Q: A tyrosine sits on a helix of the target, a DUF4142 domain-containing protein from Methylophilus. What does that surface want from a 78-residue minibinder?

Target: MYSIKRLVLGSAVLGLLCMSLNVNARDVTSSDKRFLKNAAESGNYEVEGSQLALKKSKDADILKFAKMMTEDHTQAAAKVKDLAAKRNVELSKEPSLIQQAKLKYLETKEGTKFDKSYAAGVGVAAHEQTIKLFEDAAEDATDPEIKKFAADTLPVLKKHLEEAKRIDAKVNKDD

Starting binder: ESYEDVEAELNSGFPETPEDQLDYFKLLLGVVQKEKKRTQEELAKDDVVDREYLRRKLKKLIMMENILKALISRLENQ

A: That tyrosine is Y105, and the starting binder, our first baseline, covers it and nearby L97, I98, A101, K102 and K104. All structures and outcomes here come from computation, not experiment.

Q: In binder helix 1, E9 and L10 touch target I98, and E9 has a backbone hydrogen bond with K102. What happens to affinity with E to N at position 9 and L to S at position 10?

A: Predicted affinity falls sharply, and no reliable binding arrangement emerges. Shorter polar side chains may cover I98 poorly, though neither mutation can be blamed alone.

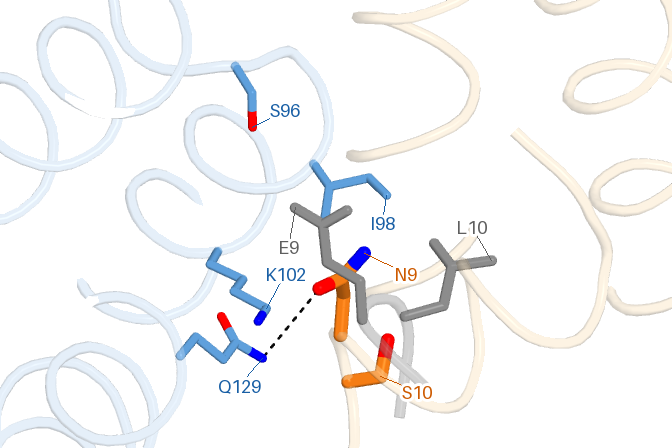
E to N at 9 and L to S at 10, with old side chains gray, new ones orange and target residues, including I98 and K102, blue. Here and below, any dashes link polar atoms that lie close in one sampled model; the text follows the consensus of the predictions, so the two can differ.

Q: The binder's loop residue F14 touches target K102, Y105, L106, S117 and G121, while E35 in helix 2 touches L97. Are F to Y at position 14 and E to G at position 35 together enhancing, neutral or detrimental?

A: Detrimental, by prediction. Neither new residue keeps a stable contact, and glycine may also loosen the helix.

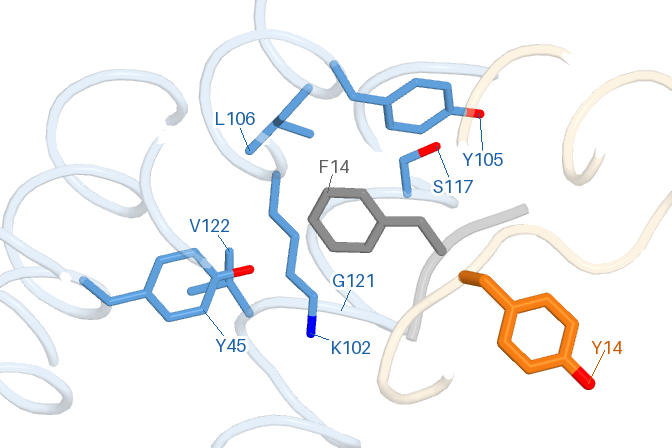
F to Y at 14, with target K102, Y105 and L106.

Q: Binder S12, in helix 1, hydrogen-bonds to target K102. Would S to N at position 12 compromise the hold?

A: Yes, the modelled hold weakens. N12 only grazes target K102, A125 and Q129, without hydrogen bonding. Its larger amide may fit this spot poorly.

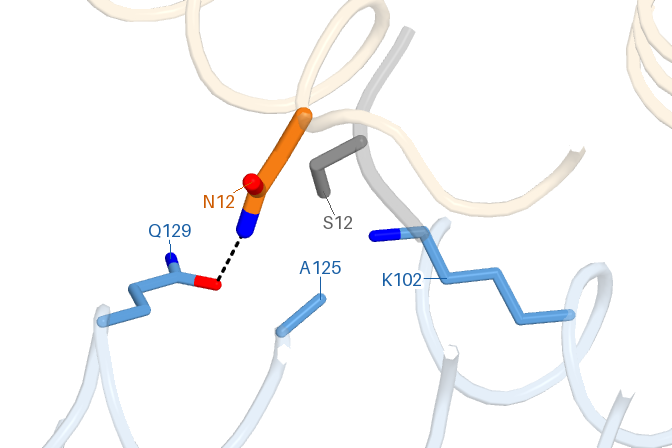
S to N at 12, with target K102, A125 and Q129.

Q: Binder Y24, in helix 2, rests against target K102 and Y105. Does Y to F at position 24 improve affinity?

A: No, predicted affinity is about steady, so Y24 stays. F24 keeps both partners and adds A101, although binder E9 and S12 each lose a hydrogen bond to K102. The ring seems to matter more than its hydroxyl.

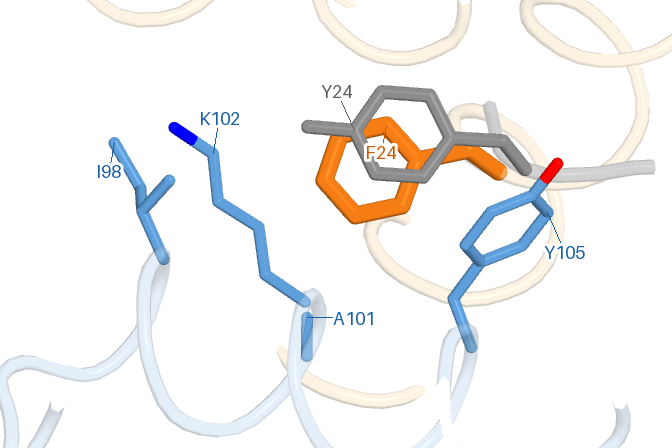
Y to F at 24, with target A101, K102 and Y105.

Q: Binder L28, also in helix 2, touches target A101. I need a candidate at least as good as the baseline. Does L to Y at position 28 clear that bar?

A: Yes, it is predicted to surpass it by far, and becomes the baseline. Y28 reaches both I98 and A101, and the binder shifts. Its E9 trades the backbone hydrogen bond for a salt bridge with K102, Y24 gains A101 and V31 gains Q100, while L10 leaves I98 and S12 loses a hydrogen bond. The larger ring plausibly fills space beside the small alanine.

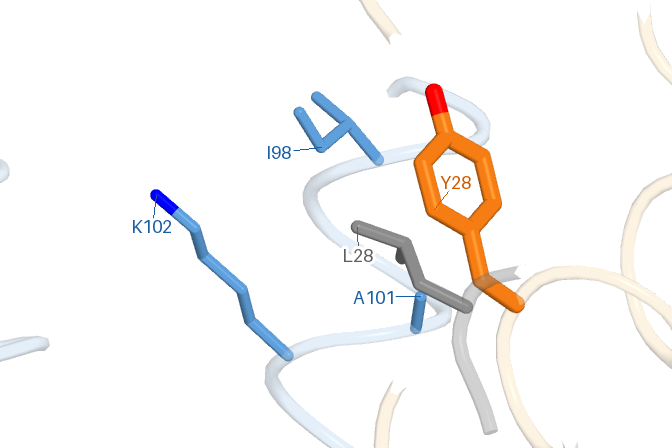
L to Y at 28, with target I98, A101 and K102.

Q: Binder Y3 and S12, in helix 1, have no stable target contact in this baseline. What happens with Y to F at position 3 and S to N at position 12?

A: Computed affinity falls steeply. F3 stays out of contact and N12 just brushes target A125, which doesn't explain so large a drop.

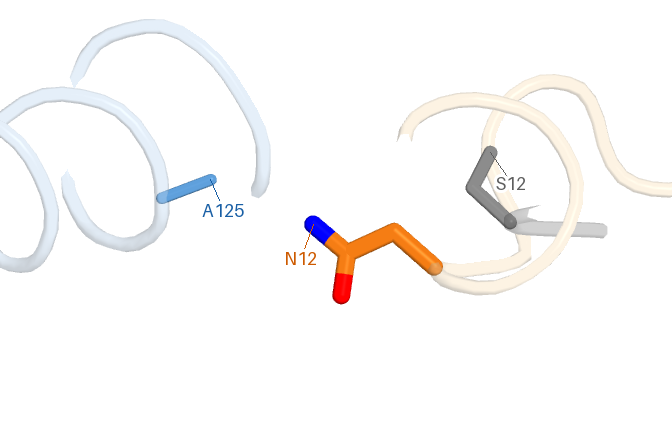
S to N at 12, with target A125.

Q: Binder E9 touches target I98 and pairs with K102, and Y24 touches A101, K102 and Y105. How would you classify E to V at position 9 with Y to V at position 24?

A: Detrimental in the prediction. V9 keeps I98 but cannot form the salt bridge, and V24 reaches only Y105. Either loss could be responsible, and extra contacts from binder F14 apparently don't compensate.

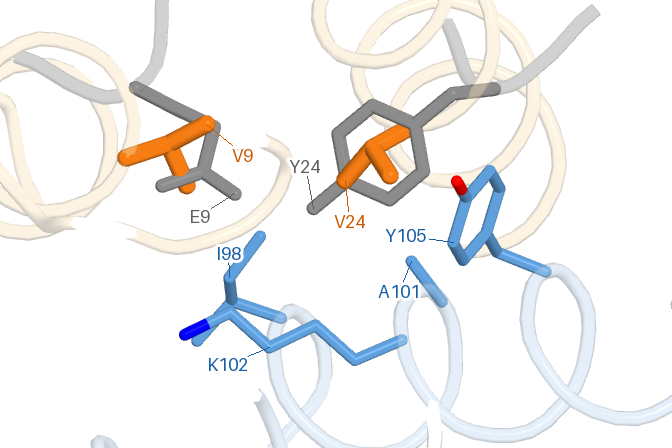
E to V at 9 and Y to V at 24, with target I98, A101, K102 and Y105.

Q: In binder helix 2, E19 has no stable contact, while Y28 covers target I98 and A101. Would E to D at position 19 with Y to L at position 28 compromise the hold?

A: Yes, the expected hold is much weaker. L28 reaches only A101, the binder shifts, and the salt bridge to K102 disappears. This mirrors the earlier single mutation, so losing the ring is the likely cause.

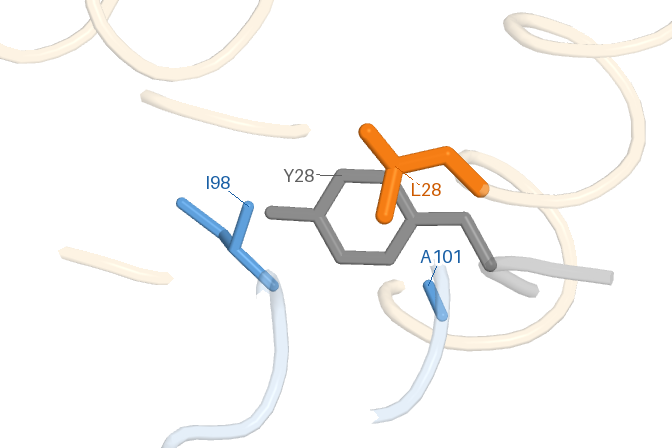
Y to L at 28, with target I98 and A101.

Q: Along that binder helix, V31 touches target L97, Q100, A101 and K104, and R38 forms a salt bridge with E94. Do V to I at position 31 and R to K at position 38 improve affinity?

A: No, predicted affinity drops sharply. I31 keeps the same partners, but K38 loses E94. Lysine may lack arginine's reach, or isoleucine may crowd a snug site.

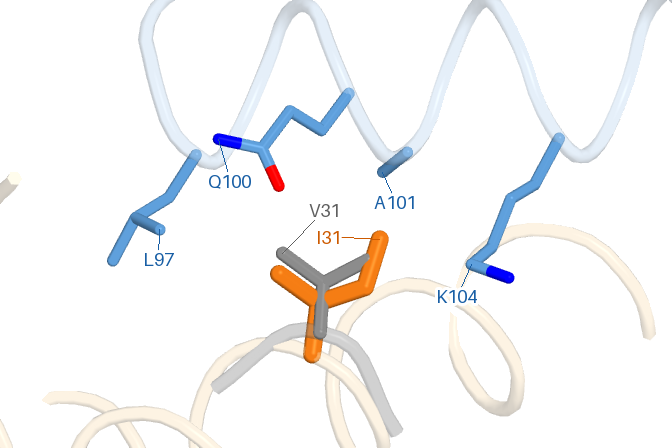
V to I at 31, with target L97, Q100, A101 and K104.

Q: The binder's loop residue P15 touches target Y105, and E35 touches L97 near the like-charged E94. Does P to I at position 15 with E to D at position 35 at least match the baseline?

A: No, it is predicted to fall far short. Both packing contacts survive, and binder D20 even gains a hydrogen bond to Y105, so contacts don't explain it. Proline may shape the loop, and aspartate generally suits helices less than glutamate.

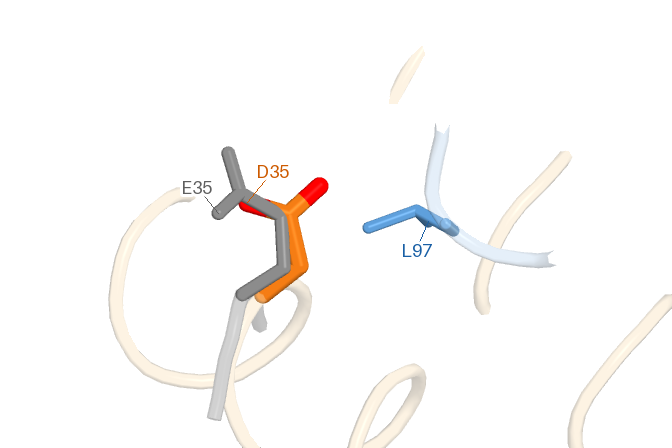
E to D at 35, with target L97.

Q: Binder F14 and P15 both lean on target Y105. What happens with F to I at position 14 and P to A at position 15?

A: Modelled affinity falls a long way. Both still touch Y105, and I14 adds K102. Losing proline's rigidity is again a possible cause, though it isn't isolated.

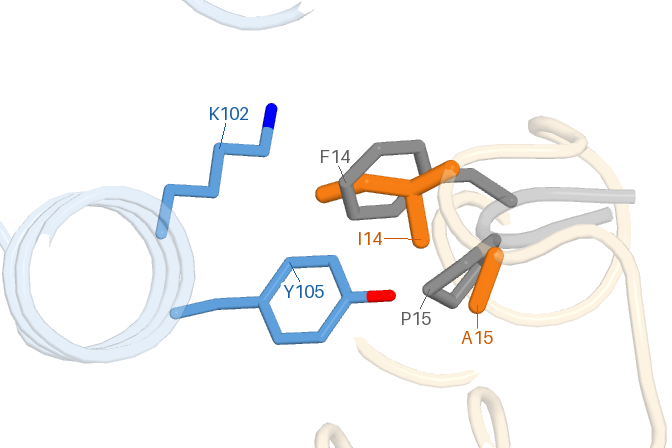
F to I at 14 and P to A at 15, with target K102 and Y105.

Q: In binder helix 2, L27 lies against target K104 and Y105, and E35 against L97. Is L to K at position 27 with E to S at position 35 enhancing, neutral or detrimental?

A: Strongly detrimental, as computed, with no dependable placement of the binder. A positive charge beside K104 could be repelled, and serine may give up the L97 contact.

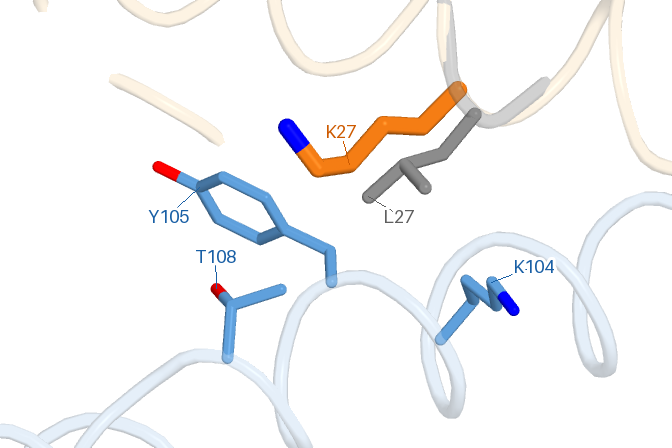
L to K at 27, with target K104, Y105 and T108.

Q: Binder D5, in helix 1, only skims target I98. Would D to L at position 5 compromise the hold?

A: Yes, the predicted hold weakens greatly. L5 makes no lasting contact, and the contacts offer no clear explanation.

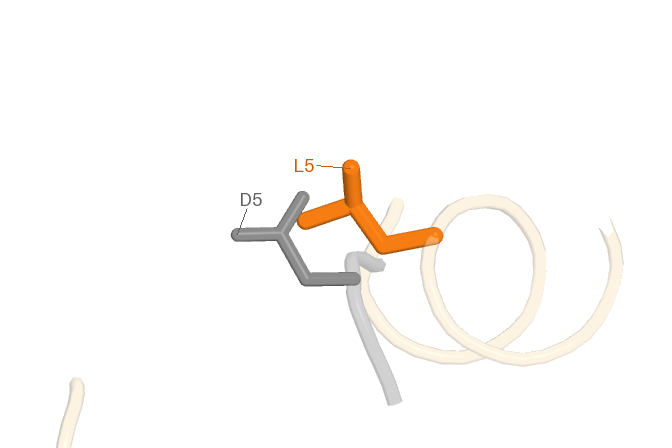
D to L at 5, with no target residue near enough to draw.

Q: Binder F14 touches target Y105, while D23 in helix 2 has no stable contact. Do F to K at position 14 and D to I at position 23 improve affinity?

A: Yes, predicted affinity improves, and this candidate becomes the baseline. K14 leaves Y105, while binder I23 and D20 settle against it. M64 in binder helix 3 gains L97, though E9 loses its salt bridge and V31 loses A101. Nonpolar isoleucine plausibly suits the ring better than aspartate, but neither mutation can take sole credit.

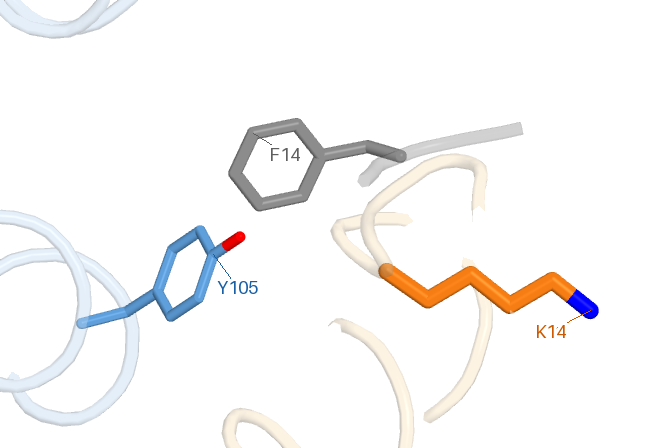
F to K at 14, with target Y105.

Q: The binder's loop residue E16 has no stable target contact. Is E to K at position 16 at least as good as the baseline?

A: Yes, it roughly matches it in the prediction, and the baseline keeps E16. K16 also stays out of contact, probably why the charge reversal matters little.

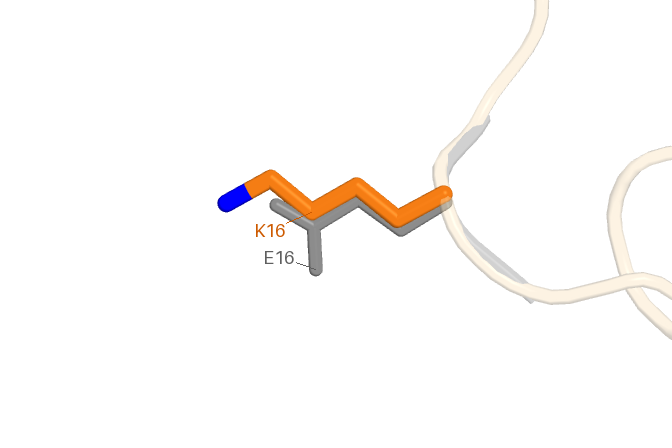
E to K at 16, with no target residue near enough to draw.

Q: Which candidate ranks best overall?

A: The one carrying L to Y at position 28, F to K at position 14 and D to I at position 23. It has a confidently modelled interface and is predicted to bind far better than the start.

Best binder: ESYEDVEAELNSGKPETPEDQLIYFKLYLGVVQKEKKRTQEELAKDDVVDREYLRRKLKKLIMMENILKALISRLENQ

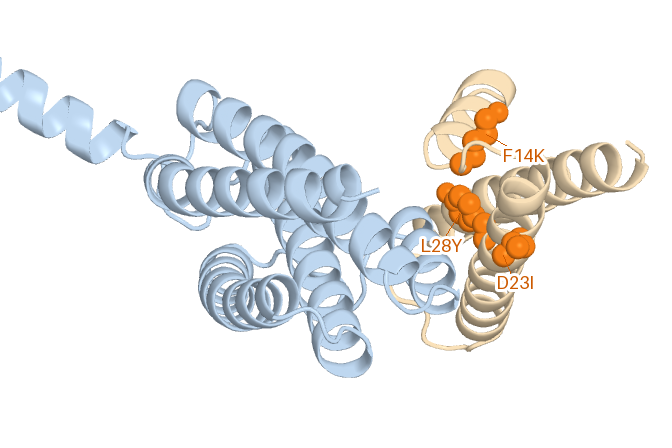
The whole final complex, target pale blue and binder pale orange, with side chains that differ from the start as orange spheres.

Q: So what does this target want?

A: The predictions favor a largely nonpolar face on binder helix 2. The clearest preference is tyrosine at 28, over target L97, I98 and A101. Position 24 appears to want an aromatic ring against A101, K102 and Y105. Binder P15, D20, I23 and L27 also gather around Y105, V31 meets L97, Q100 and K104, and E35 and M64 touch L97. At the edge, binder R38 pairs with target E94.

They also favor keeping proline at 15, leucine at 27, valine at 31, glutamate at 35 and arginine at 38, along with isoleucine at 23, although that evidence comes from paired mutations. They argue against asparagine at 12, leucine at 5, shrinking the rings at 24 or 28, small polar residues at both 9 and 10, and probably a positive charge facing target K104.